# Nanobody substitutions at the TBL1XR1 interface

The target is the F-box-like/WD repeat-containing protein TBL1XR1: MCIHNEVNAIKWDPTGSLLASCSDDMTLKIWSMKQDTCVHDLQAHSKEIYTIKWSPTGPGTNNPNANLMLASASFDSTVRLWDVERGVCIHTLTRHQEPVYSVAFSPDGRHLASGSFDKCVHIWNTQTGVLVHSYRGTGGIFEVCWNATGDKVGASASDGSVCVLDLRK

The starting binder is a nanobody of 117 residues: QVQLVESGGGLVQSGDSLRLSCTASGRLSRGSLMGWYRQAPGKRRELVADIISEEYPHYADSVKGRFTISRDNTKDTVYLQMNSLKPEDTAVYYCNAHDIRLRKAYWGKGTQVTVSS

The predicted pose of the binder on its target:
């Protein structure tokens, strides 16, 4: 009943049947619309969770044979990937040196881009948790996004710069 | 709307110190970036230092080891301690804040720092 800490983000899964929330209390909660209840309450990070994103995978998506995941980005400088059905952390991604502001899944869900104030964009394999590509910009990275085909990542930075990373090259 | 108010500028001699402060007069979201830029006559505005939280300072190469940025999140105030000032540090110093959640950037009106030989 009592929600004392501020909720930092709320996101629907691709089908609208689950809702994820994160807050300043460092927890990640997953709510089921079918069960009208909180199905997972996770002590997810050691500092505030700044943003969360659902993978575009699972039944009812364009990638129905891949499992549904959730990514969480935190001021503890980590990104975590979660198996939503089991409510467990699959990978803790620890290359960033400063708060992580943004994460984005590729359209097929096979990669995750992360952007941090450490000026880096990292690209991760979501199945293995292995770092695939890195880019170092000139300012802290506020936002990352994928193009529709999944071969480019855009990033915006604190110094007003914008860059596009072409992952096929 | 957030307003940023700088103070602490002035005229000093080479080798002196100054401390700038900047207070946000409105609420910034958690995780906002605060910092200082400077602009000398005829030059582009350049980043001097910025900080997230109270833990992650960044500095331009030209000021590393001389300037220290700090932040008091309970007061929404950022400080710039400027030691060993040089004439090249003469500029208008602008406070800057990014409220990343609201996707808004704010600028102060600036405070003059003049370092005489």

The site spans strands and loops of the target, where aromatic Y50, Y101, F117 and F142 lie alongside charged K47, E48, E98 and E143. The binder meets it with all three CDRs. All structures and binding effects here come from computation, not measurement. Numbering runs sequentially along each chain, with no antibody scheme.

## L to I at position 33

The binder's L33, in CDR1, rests against target F117 and F142. Changing L to I has essentially no predicted effect on binding. I33 touches the same rings, and binder R30 gains a salt bridge to target D24. In this setting the two isomers seem to fill the space equally well. The starting design stays.

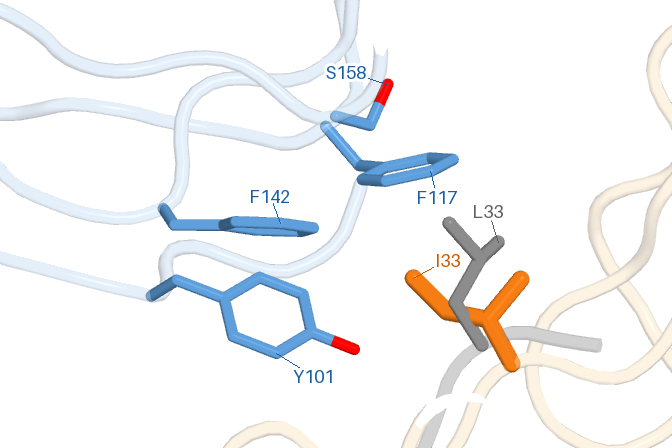
L to I at position 33, with the old side chain gray, the new one orange, and target Y101, F117, F142 and S158 blue. These views use one predicted model apiece and draw its polar contacts as dashes; a bond that most other predictions lack is treated as absent in the text.

## I to N at position 52

In CDR2, the binder's I52 lies against target Y101 and F117. As long as it carries N here, the binder is expected to fall far short of the best design so far. The mutant has no reliable docked structure. A polar amide is probably a poor partner for these rings, since burying it costs hydrogen bonds to water. I52 stays.

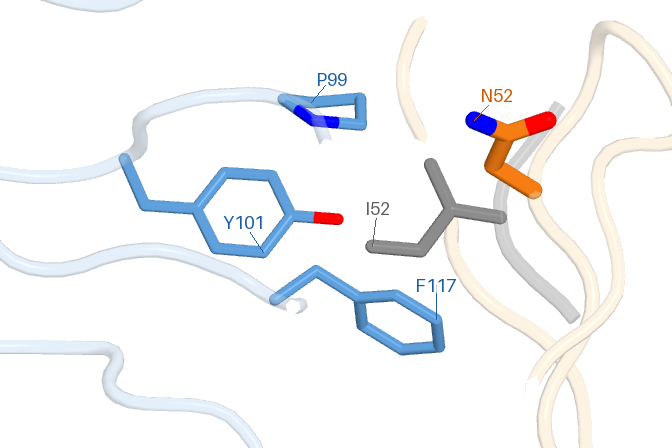
I to N at position 52, near target P99, Y101 and F117.

## G to S at 31, I to V at 52, E to S at 55, R to I at 101

The binder's G31 hydrogen-bonds through its backbone to target Y101, I52 touches target Y101 and F117, and E55 pairs with target K47. In CDR3, binder R101 packs and hydrogen-bonds with target N8 and Y50. Introduced together, these substitutions severely impair predicted binding. No dependable pose emerges. Removing the polar side chains at 55 and 101 may contribute, but no single substitution can be blamed, and none is kept.

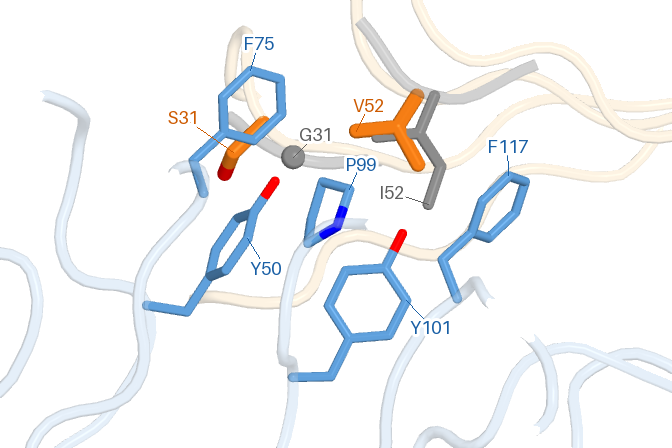
I to V at position 52 and G to S at position 31, with target Y50, F75, P99, Y101 and F117.

## Y to N at position 56

The binder's Y56, in CDR2, lies over target E98 and P99. Changing Y to N makes it a weaker binder in the predictions, and its placement on the target becomes uncertain. Aromatic rings stack well on proline, and a short amide probably cannot cover the same loop surface. Y56 stays.

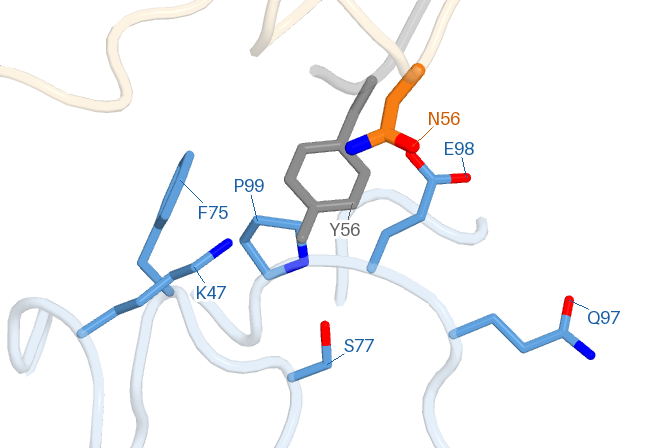
Y to N at position 56, beside target Q97, E98 and P99.

## A to R at position 105

The binder's A105, in CDR3, has no consistent contact with the target. Next to the best design so far, the mutant with R here is predicted to bind better. R105 hydrogen-bonds to the backbone of target S158, probably because its long side chain spans a gap that alanine cannot. Elsewhere, binder R30 gains a salt bridge to target D24, while binder R101 loses its backbone's hydrogen bond to target Y50. R105 is carried forward.

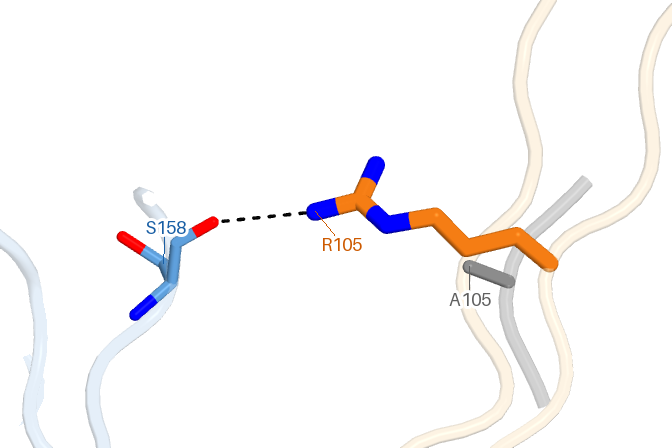
A to R at position 105, with target S158.

## I to V at 52, H to W at 98, I to P at 100, R to K at 101

In the current model, binder I52 touches target P99, Y101 and F117. In CDR3, H98 rests on target F142, I100 on target Y101 and F142, and R101 on target Y50, whose backbone it hydrogen-bonds. The combined mutant's computed binding outperforms the best design so far.

V52 retains target F117, W98 target F142, P100 target Y101 and K101 target Y50. Binder L33, Y56 and H58 pick up packing with target F142, F117 and K119, respectively. A broader ring at 98 and a loop stiffened by proline could both help, but their effects cannot be separated. All four substitutions are carried forward.

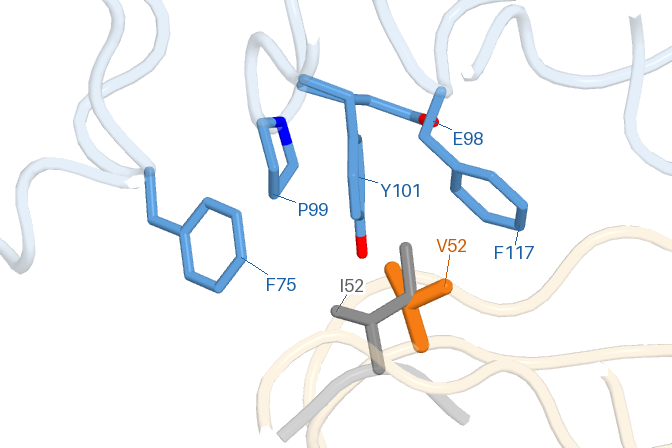
I to V at position 52, among target F75, P99, Y101 and F117.

## G to R at position 31

The binder's G31, in CDR1, contacts target Y101 through a backbone hydrogen bond. Changing G to R sharply weakens predicted binding.

R31 keeps that bond, packs against target E48, Y50 and F75, and forms a salt bridge with E48, but sits close to the like charge of target K47. Binder V52 gains target F75, while Y56, H58 and K101 lose their packing on target F117, K119 and Y50, respectively. The added side chain may push the binder out of its seat, with repulsion adding to the cost. G31 stays.

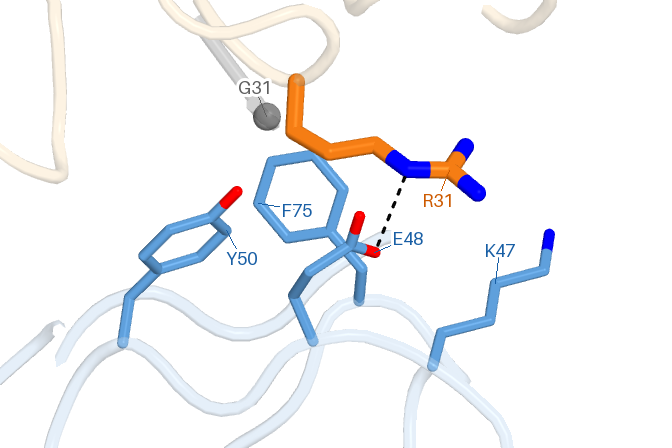
G to R at position 31, with the old binder laid onto the new pose near target K47, E48, Y50 and F75.

## R to G at 30, Y to I at 56, P to I at 100, R to S at 105

Binder R30 forms salt bridges with target D24 and E48, and Y56 covers target E98, P99 and F117. Binder P100 touches target Y101, and R105 bonds to the target's S158 backbone. With these substitutions included, the binder is expected to underperform the best design so far by a wide margin. Its pose is unresolved. Losing the ring at 56 and the reach at 105 fits the earlier single mutants, though the individual costs are unknown. The set is dropped.

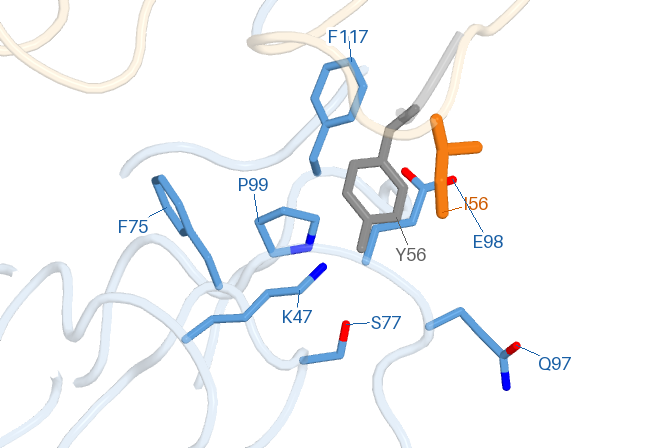
Y to I at position 56, with the mutant laid onto the earlier design's pose near target E98, P99 and F117.

## L to V at 33, E to R at 55, H to Q at 58, W to Y at 98

Binder L33 touches target F117 and F142, E55 pairs with target K47, and W98 rests on target F142. In CDR2, H58 hydrogen-bonds to target E98 and packs against E98, F117 and K119. When introduced into this binder, the set greatly impairs modelled binding.

V33 keeps both rings, R55 pairs with target E48 instead, and Y98 touches target F142 and S158. Q58 loses the hydrogen bond and the K119 contact, while binder Y56 shifts from target E98 and F117 toward K47. A loosened CDR2 is a plausible cause, but no substitution is isolated. None is kept.

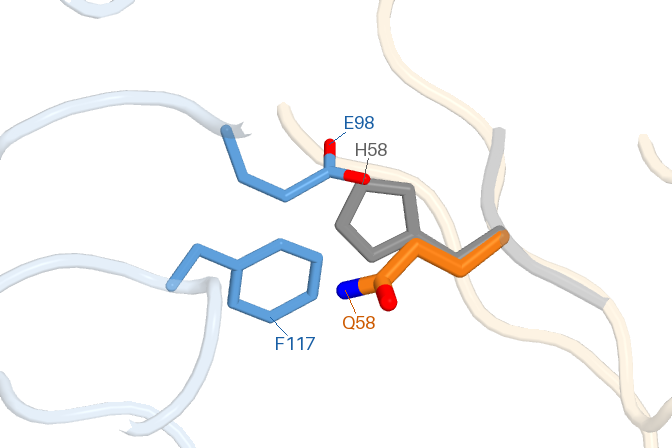
H to Q at position 58, with the old binder laid onto the new pose beside target E98 and F117.

## G to D at 31, L to V at 33, V to P at 52, R to G at 103

Binder G31 bonds to target Y101, L33 touches target F117 and F142, and V52 touches target F117. In CDR3, R103 forms a salt bridge with target E143. Together, the substitutions make the binder much worse in the predictions, with no trustworthy pose. Crowding at 31, a backbone distorted by proline and the loss of the charge at 103 are all possible causes. The set is dropped.

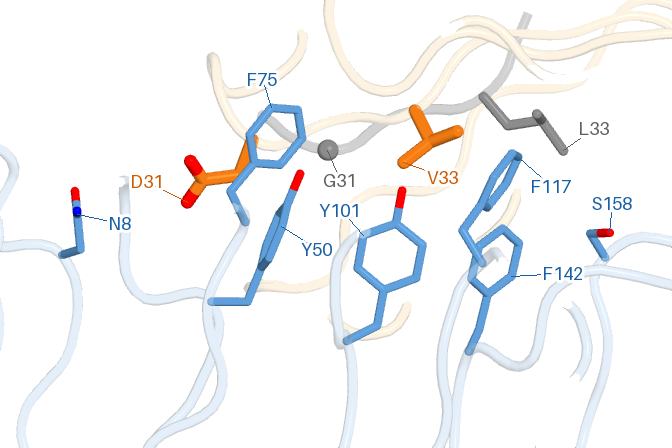
G to D at position 31 and L to V at position 33, with target Y50, Y101, F117 and F142.

## L to V at position 33

The binder's L33, which rests on target F117 and F142, now changes to V on its own. Next to the best design so far, this mutant is predicted to bind better.

V33 keeps both rings and adds target Y101. The binder's G31 backbone gains a hydrogen bond to target Y50. In the framework, Y37 bonds to the target's S158 backbone and L47 packs against target D159. The salt bridges from binder R30 to target D24 and from binder E55 to target K47 are lost. The smaller side chain probably lets the binder settle closer, a benefit hidden in the earlier combinations containing V33. It is carried forward.

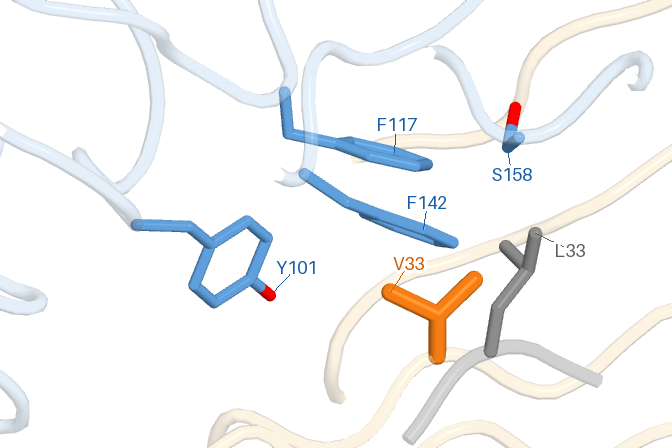
L to V at position 33, with target Y101, F117, F142 and S158.

## V to I at position 33

The binder's V33 sits among target Y101, F117 and F142. With I here, computed binding falls far below that of the best design so far.

I33 loses target Y101, and the new contacts of binder G31, Y37 and L47 disappear. Binder E55 regains target K47 and H58 packs on target E98, evidently without compensating. Isoleucine matched leucine in the starting design, so both may simply be too large for the closer fit that valine allows. V33 stays.

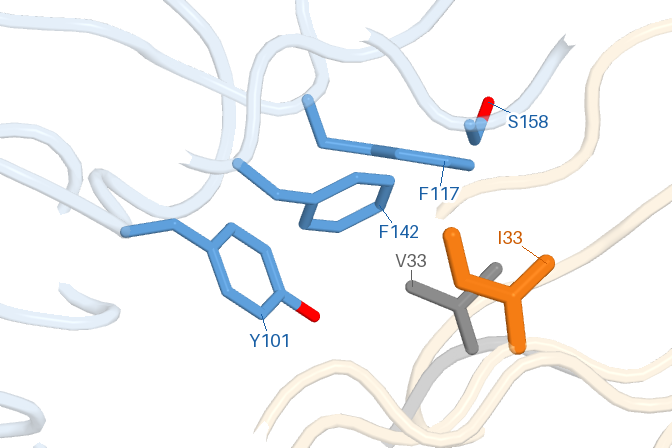
V to I at position 33, with target Y101, F117, F142 and S158.

## S to E at position 53

The binder's S53, in CDR2, only grazes target F75. Changing S to E leaves predicted binding about the same. E53 packs against F75, and binder R30 gains packing with target E48 and a backbone hydrogen bond to target Y50. The added contacts bring no clear benefit, perhaps because a carboxylate gains little beside a phenyl ring. S53 stays.

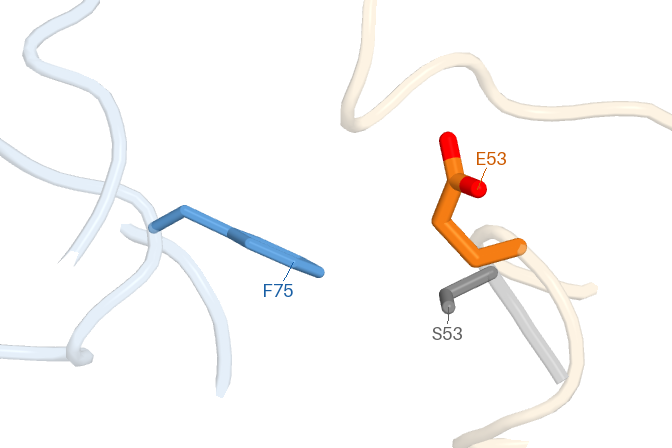
S to E at position 53, beside target F75.

## S to I at 29, R to Y at 30, Y to F at 56, R to L at 103

In CDR1, binder S29 brushes target Y50, while R30 pairs with target E48 and touches F75. Binder Y56 covers target E98, P99 and F117. Binder R103 pairs with target E143 and bonds to the backbone of target Y101 and F142. Carrying these substitutions, the binder is expected to trail the best design so far by a large margin.

I29 packs on target Y50, and Y30 keeps target F75 and bonds through its backbone to Y50, but forms no salt bridge. F56 loses target F117, and L103 has no lasting contact. Binder H58 also loses target K119, and binder K101 its salt bridge to target D24. Hydrophobic side chains probably cannot replace the arginines' polar contacts, although no substitution is isolated. None is kept.

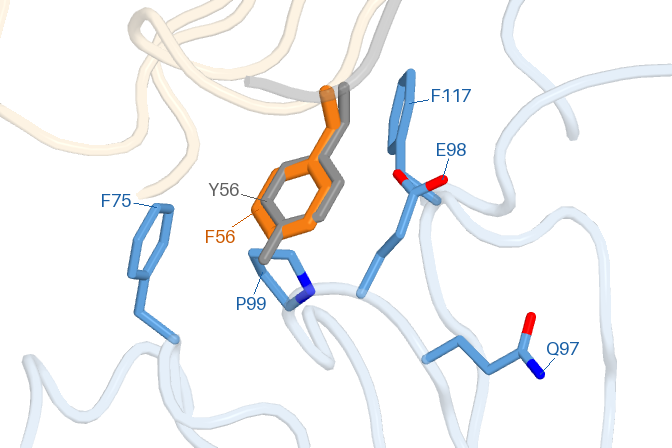
Y to F at position 56, near target E98, P99 and F117.

## G to Y at position 31

The binder's G31 backbone now hydrogen-bonds to target Y50 and Y101. Introducing Y here impairs predicted binding.

Y31 keeps the Y101 bond, hydrogen-bonds to target N8 and D24, and packs against N8, E48, Y50 and F75. Binder E55 and H58 gain contacts with target K47 and E98. However, the backbone bond to Y50 goes, binder V33 and W98 lose target Y101, and binder L47 leaves target D159. As with arginine, a large side chain seems to win local contacts by displacing the rest of the binder. G31 stays.

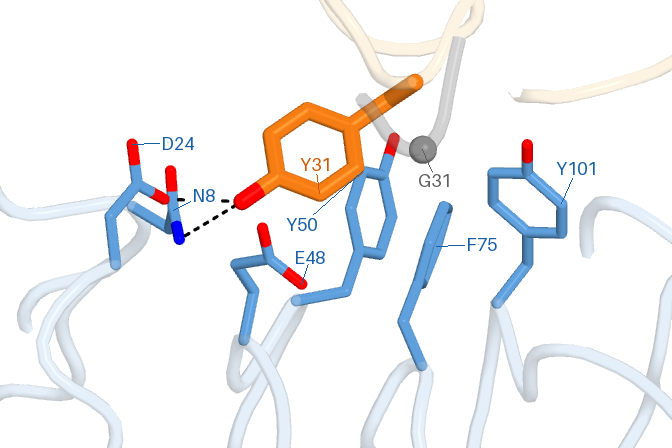
G to Y at position 31, among target N8, D24, E48, Y50, F75 and Y101.

## The best design and what the target wants

The best design overall carries V33, V52, W98, P100, K101 and R105: QVQLVESGGGLVQSGDSLRLSCTASGRLSRGSVMGWYRQAPGKRRELVADIVSEEYPHYADSVKGRFTISRDNTKDTVYLQMNSLKPEDTAVYYCNAWDPKLRKRYWGKGTQVTVSS

It is predicted to bind far better than the starting design, with a confidently modelled interface.

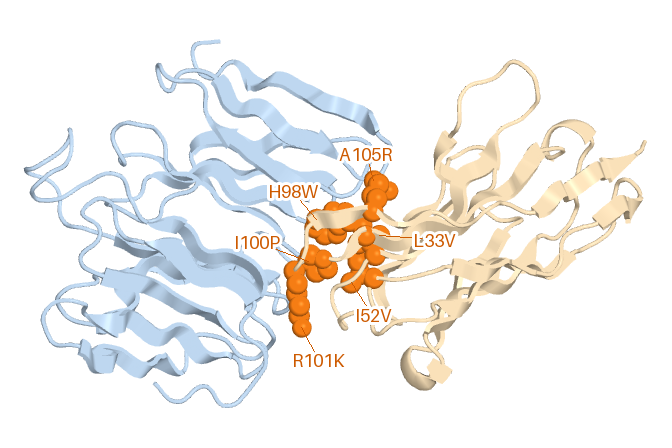
The whole final complex, with the target pale blue, the binder pale orange, and side chains that differ from the start as orange spheres.

The predictions favor compact binder residues against the target's aromatic core: valine at 33 against Y101, F117 and F142, and glycine at 31, whose backbone bonds to Y50 and Y101. Binder position 52 suits a nonpolar side chain against target F117, and 56 a tyrosine over target E98 and P99. Binder W98 and P100 cover target F142, Y101 and Y50, though their support comes only from combined substitutions.

Around that core, the predictions favor long, positive side chains. Binder R105 reaches the target's S158 backbone and has the clearest evidence. Binder R30 pairs with target E48, K101 with target E6 and D24, and R103 with target E143, while H58 hydrogen-bonds to target E98. None of these was tested alone.

The predictions argue against bulk at binder position 31, leucine or isoleucine at 33 in the final background, and asparagine at 52 or 56. They favor preserving the fit of the whole interface over adding contacts at any one position.